# Shaping an antibody against a Rhizobium DUF7007 protein

The target is a DUF7007 domain-containing protein from Rhizobium: MAVIYADGIVFHMTSGHGGLHLSADRNTKVHPLLRKDTPWYEEDCEWTIVAVTFPDLFTAYERSMAEKTVRNIWPYAWEMIHGCVLAEGESWAKDRRAFD

The starting antibody Fv, numbered sequentially along each chain: VH: QVQLQQSGAELVKPGASVKLSCKASGYFFFFASIHWVKQRPGQGLEWIGEIWHRVSVANYNQIFEGKATLTVDKSSTTAYLQLSSLTSEDSAVYYCARLSKSNPLQNYWGQGTSVTVSS VL: DIVMTQSPSSLTVTAGEKVTMTCKSSQSLLDSDSNKNDLTWYQQIPGQPPKLLIYWASTRASGVPDRFTGSGSGTDFTLTISSVQAEDLAVYYCQNFHGNTTTFGVGTKLELK

All structures and outcomes here are computed by a structural model, so they are plausible predictions that no measurement has confirmed.

## CDR-H1 and its neighbouring loops

Trial 1 makes heavy Y27L+F31V+E50D, and the binder is predicted to hold the target more loosely than the starting design does. Leucine at heavy 27 cannot make tyrosine's hydrogen bond to the target D44 backbone. Heavy V31 still meets target F11, E43 and W47 but falls short of Y5, L20 and F58, while the shorter heavy D50 misses the target G16 backbone. Any of these losses could contribute.

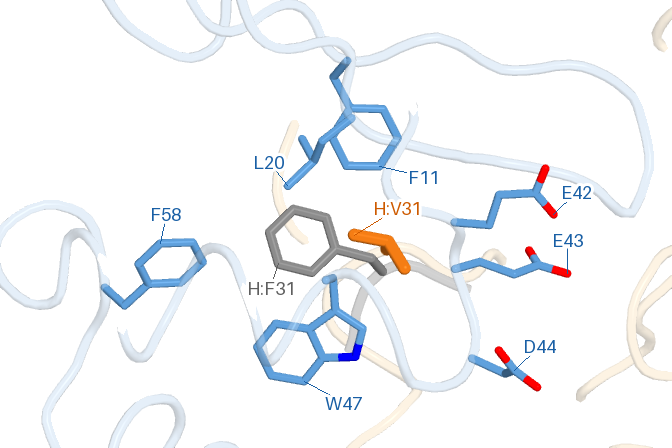
Heavy F31V near target F11, L20 and W47, with the old side chain gray, the new one orange and target residues blue. Only one of the repeated predictions is pictured each time, with dashes for its possible hydrogen bonds; the text counts only contacts that most of the models share.

Trial 2, heavy Y27L+L99G+S100H, gives a far weaker predicted hit than the current lead, still the starting design. The model cannot place this variant reliably, so no new contacts can be read. Heavy L99 and S100 only graze the target in the lead, but a flexible glycine and a bulkier histidine might distort CDR-H3, compounding the loss of the tyrosine.

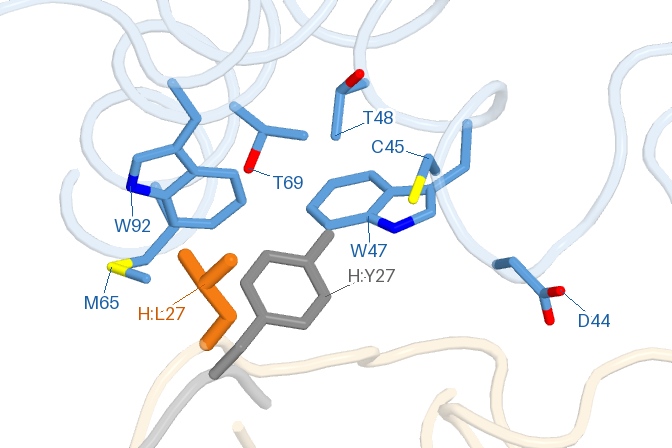
Heavy Y27L near target D44, W47 and T69.

In trial 3, with heavy F30I+W52N, the modelled hold is far weaker, again without a trustworthy bound structure. In the lead, heavy F30 rests against target W47, Y61, E62 and M65, and heavy W52 covers target F11, M13, H17 and G18. Removing both aromatic side chains probably sacrifices too much buried surface.

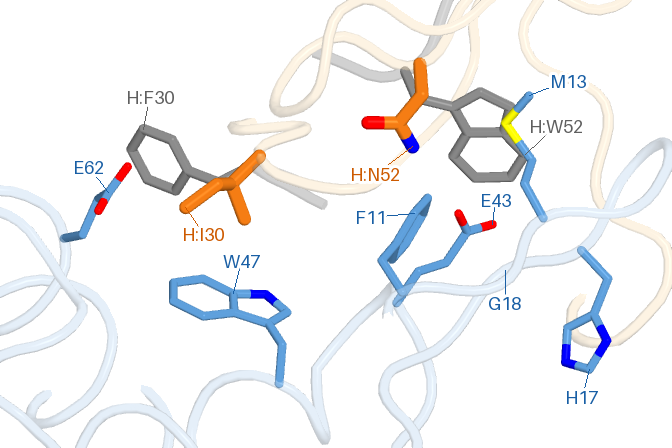
Heavy F30I+W52N with target F11, M13, H17 and W47.

For trial 4, heavy Y27R+F31L, predicted binding deteriorates. Heavy R27 merely brushes target C45, giving up tyrosine's contacts with target D44 and T69. Heavy L31 keeps much of phenylalanine's packing but loses target Y5 and F58. Neither substitution appears to replace what it removes.

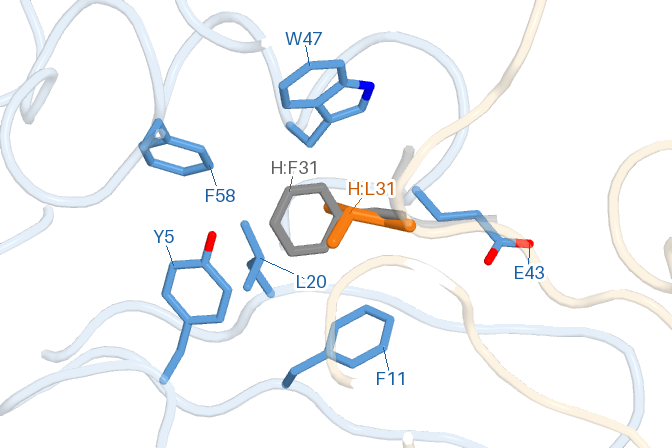
Heavy F31L among target Y5, F11, L20, W47 and F58.

After heavy F29P+F30V in trial 5, the binder is expected to grip more tightly, and this variant becomes the current lead. Heavy P29 keeps the contact with target D44 and adds W47. Heavy V30 retains target W47 and E62 while releasing Y61 and M65. Proline often stacks well on tryptophan and restricts the backbone, which may outweigh the lost packing, though neither substitution is tested alone. In this lead, heavy Y27 leaves target T69, hydrogen bonds to W47 and touches M65.

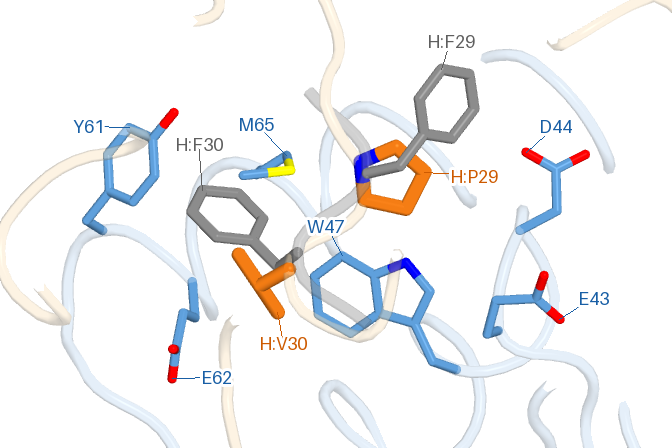
Heavy F29P+F30V beside target D44, W47 and E62.

## The surface around target Y5, F11 and W47

Trial 6 combines heavy R54L with light T101N+T102H and yields a much weaker predicted hit. Heavy 54 trades a hydrogen bond to target Y5 and a salt bridge to E62 for nonpolar contact with F11, W47 and F58. Both light positions lose their hydrogen bonds to target S15, and heavy Y27 loses its own to target D44 and W47. With polar contacts broken on both chains, the cost cannot be assigned to one substitution.

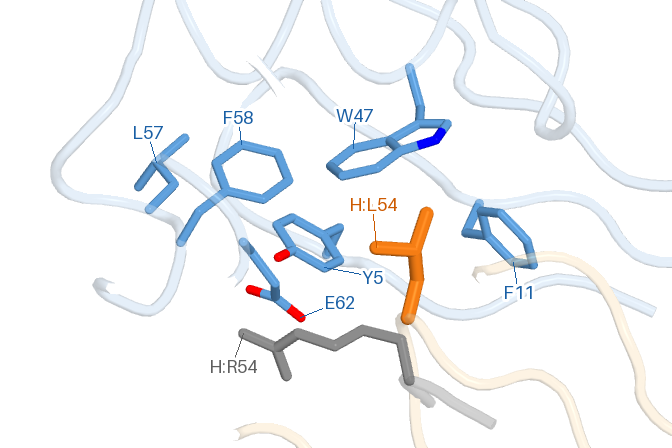
Heavy R54L with target Y5, F11, W47, F58 and E62.

In trial 7, heavy F31T+S102Y with light S34T, the computed hold is weaker. Heavy T31 touches target F11, G18 and W47, a smaller patch than phenylalanine covers, and the salt bridge from heavy R98 to target E43 disappears. Heavy Y102 meets target H17 as serine did, and light 34 stays out of contact. The losses around heavy 31 are a plausible cause in this setting.

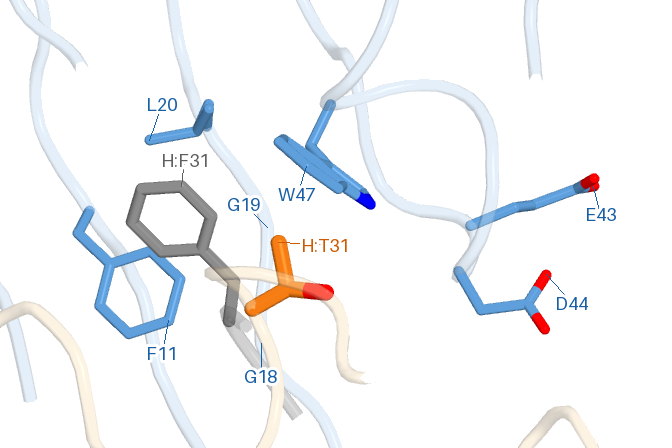
Heavy F31T near target F11, G18, E43 and W47.

For trial 8, heavy V30L+F31Y, binding is predicted to deteriorate sharply. Heavy L30 reaches target Y61 and M65 but leaves W47, which also loses its contact with heavy P29 and its hydrogen bond with heavy Y27. Heavy Y31 gains a hydrogen bond to target Y5 while losing L20. The larger pair may push CDR-H1 out of its fit around the target tryptophan.

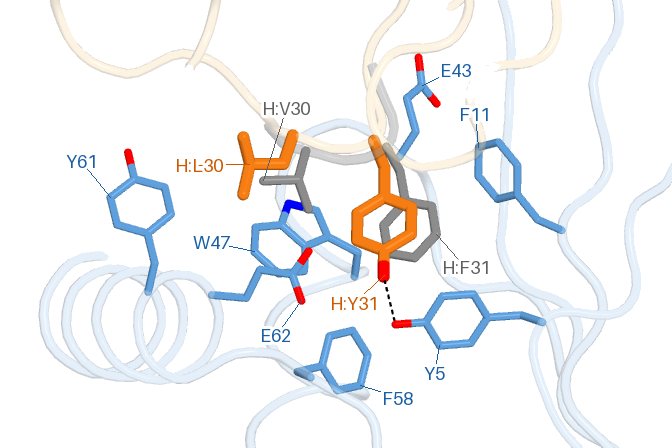
Heavy V30L+F31Y with target Y5, W47, Y61 and E62.

After heavy Y27R+V30T in trial 9, the modelled binder holds on more loosely than the current lead. Heavy T30, similar in shape to valine, keeps the same partners. Heavy R27 moves to target W92, abandoning the hydrogen bonds to D44 and W47, and heavy P29 slips off target W47. This suggests that arginine substitutes poorly for tyrosine here, even near an acidic residue.

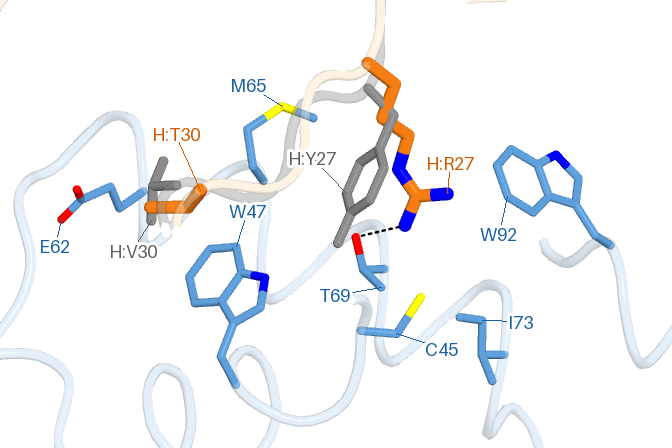
Heavy Y27R+V30T near target W47, E62 and W92.

Trial 10, heavy V30I+R54Y, is a far weaker hit by prediction. Heavy I30 keeps valine's contacts and adds target M65. Heavy Y54 still hydrogen bonds to target Y5, but loses the salt bridge to E62 without finding new packing partners. That uncompensated loss may matter, although the contacts hardly explain so large a drop.

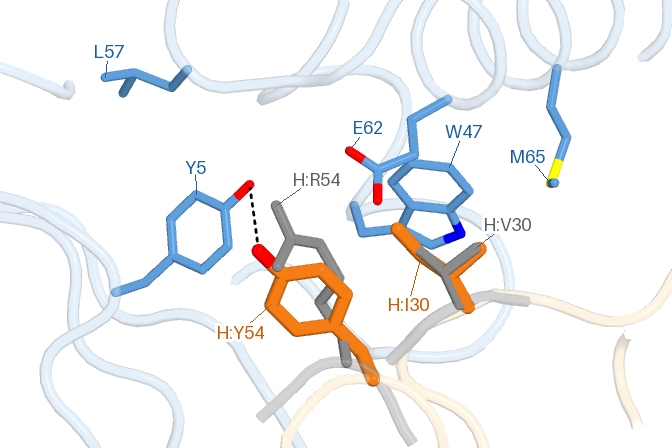
Heavy V30I+R54Y with target Y5, W47, E62 and M65.

In trial 11, heavy V30F+W52Y, the predicted hold is weaker. Restoring heavy F30 recovers target Y61 and M65, yet heavy P29 again parts from target W47. Heavy Y52 keeps target F11 and M13 and hydrogen bonds to the T14 backbone, but no longer covers G16, H17 and G18. Tryptophan's broader ring system may span this surface better.

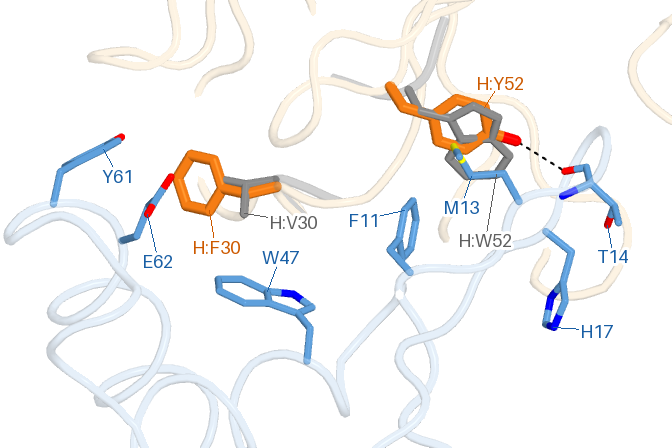
Heavy V30F+W52Y beside target F11, M13, T14, W47 and Y61.

## The target loop at S15 and G16

For trial 12, heavy E50L+N59F, binding is expected to decline. Heavy F59 extends its packing from target M1 to M13 and T14. Heavy L50 touches target S15 but cannot reproduce glutamate's hydrogen bond to the G16 backbone. Light T102 also loses its bond to target S15, although others form there. This loop seems to prefer its original polar partners to added nonpolar surface.

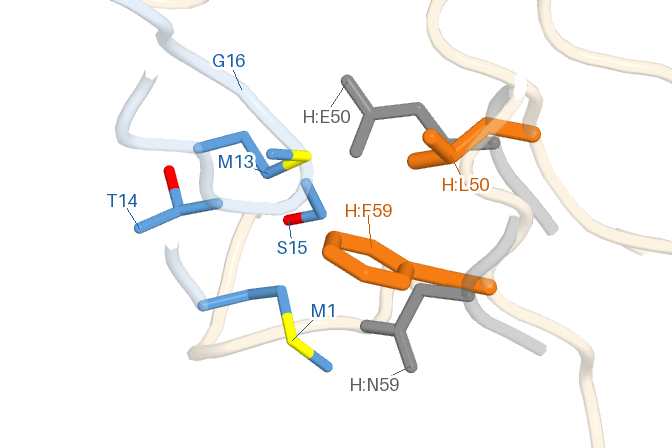
Heavy E50L+N59F with target M1, M13, T14, S15 and G16.

After heavy L99R alone in trial 13, the computed grip is looser than the current lead's. Both leucine and arginine only skim target G16, so the effect is probably indirect. Heavy K101 loses its packing against target G16, and light F97 and T101 lose contacts with target S15. New hydrogen bonds from heavy E50 to target S15 and heavy S100 to target E43 apparently fail to compensate.

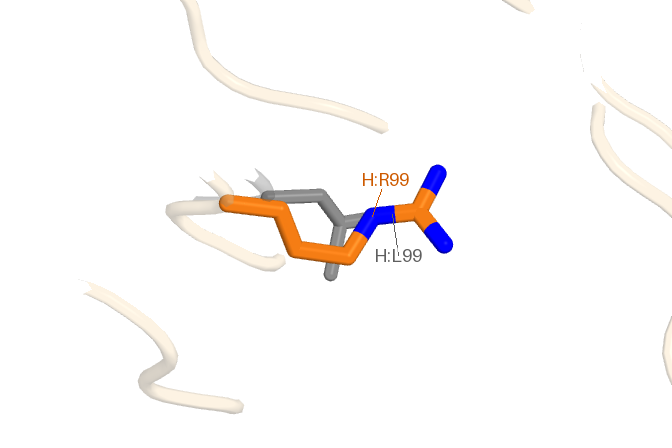
Heavy L99R, with no target residue near enough to be drawn.

## The heavy loops facing target F11

Trial 14, heavy Y27V+R54N with light F97S, produces a much weaker predicted hit. Heavy V27 has no lasting target contact, and heavy P29 lets go of target D44 and W47. Heavy N54 keeps a hydrogen bond to target Y5 and touches F11, but forfeits the E62 salt bridge. Light S97 lacks the ring that covered target S15 and G16. Shrinking all three side chains probably loosens several regions at once.

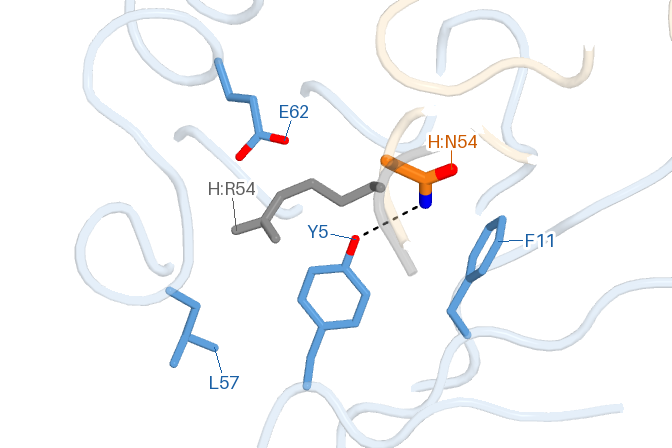
Heavy R54N near target Y5, F11, L57 and E62.

In trial 15, heavy R54L+S102Y+L105E, the modelled hold is stronger, and these substitutions join the current lead. Heavy L54 exchanges arginine's polar contacts for packing against target F11 and W47, aromatic surfaces that suit leucine. Heavy Y102 stays on target H17, and heavy 105 makes no stable contact before or after. Heavy A32, W52 and V55 gain target E43, T14 and Y5 respectively, while heavy Y27 loses its hydrogen bonds.

Heavy R54L also appears in trial 6, so its companions evidently matter, and the light substitutions may account for that earlier drop. No single substitution can be credited here.

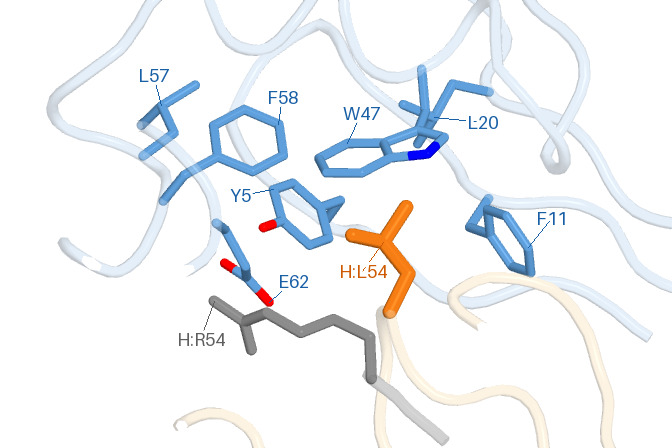
Heavy R54L among target Y5, F11, L20, W47 and E62.

For trial 16, heavy F31T alone, predicted binding improves, and the substitution is kept. In the lead from trial 15, heavy F31 no longer has a steady contact, whereas threonine settles against target F11, L20 and W47. Heavy Y27 regains its hydrogen bonds to target D44 and W47, although heavy L54 leaves target W47 and heavy R98 and N103 lose polar contacts with target D44. Trial 7 includes the same substitution with heavy R54 still present. One inference is that leucine at heavy 54 competes with phenylalanine for the same nonpolar patch, while compact threonine can share it.

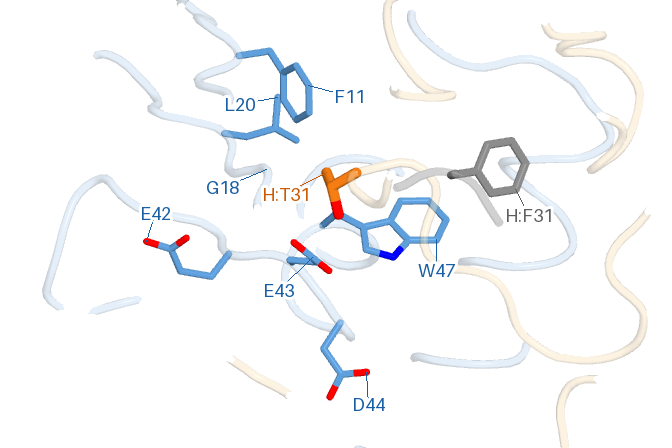
Heavy F31T near target F11, L20 and W47, with the old binder laid onto the new pose.

## The interface as a whole

The best design carries heavy F29P+F30V+F31T+R54L+S102Y+L105E and is predicted to bind far better than the start, with a confidently modelled interface.

Its sequence is: VH: QVQLQQSGAELVKPGASVKLSCKASGYFPVTASIHWVKQRPGQGLEWIGEIWHLVSVANYNQIFEGKATLTVDKSSTTAYLQLSSLTSEDSAVYYCARLSKYNPEQNYWGQGTSVTVSS VL: DIVMTQSPSSLTVTAGEKVTMTCKSSQSLLDSDSNKNDLTWYQQIPGQPPKLLIYWASTRASGVPDRFTGSGSGTDFTLTISSVQAEDLAVYYCQNFHGNTTTFGVGTKLELK

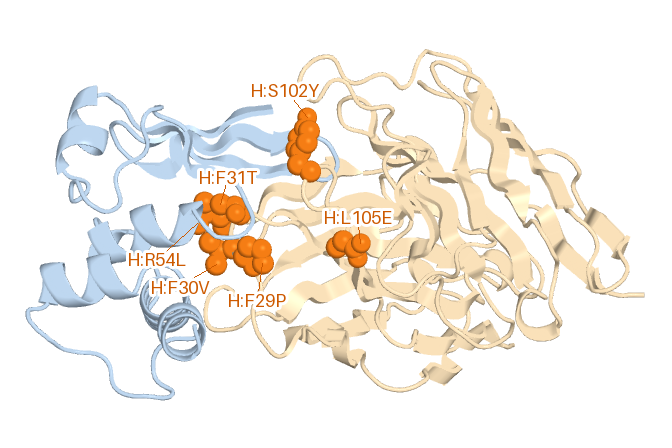
The final complex, with the target pale blue, the binder pale orange and side chains that differ from the start as orange spheres.

The predictions favor a close fit around target W47 and D44: a hydrogen-bonding tyrosine at heavy 27, with compact proline and valine at heavy 29 and 30. On the nonpolar patch of target Y5, F11, L20 and F58, they favor leucine at heavy 54 paired with a small threonine at heavy 31. Nearby, the broad ring of heavy W52 and the aliphatic heavy V55 cover target F11 and M13.

At target S15 and G16, the favored designs keep hydrogen bonds from heavy E50, the heavy K101 backbone and light CDR-L3, with light F97 supplying aromatic packing. Basic heavy R98 and K74 pair with target E43 and E62 in the final model.

The predictions disfavor arginine at heavy 99, along with combinations that replace heavy Y27, enlarge heavy V30, shrink heavy W52 or disturb the polar partners of target S15 and G16. Heavy 31 and 54 are best judged together, since the preferred side chain at one appears to depend on the other.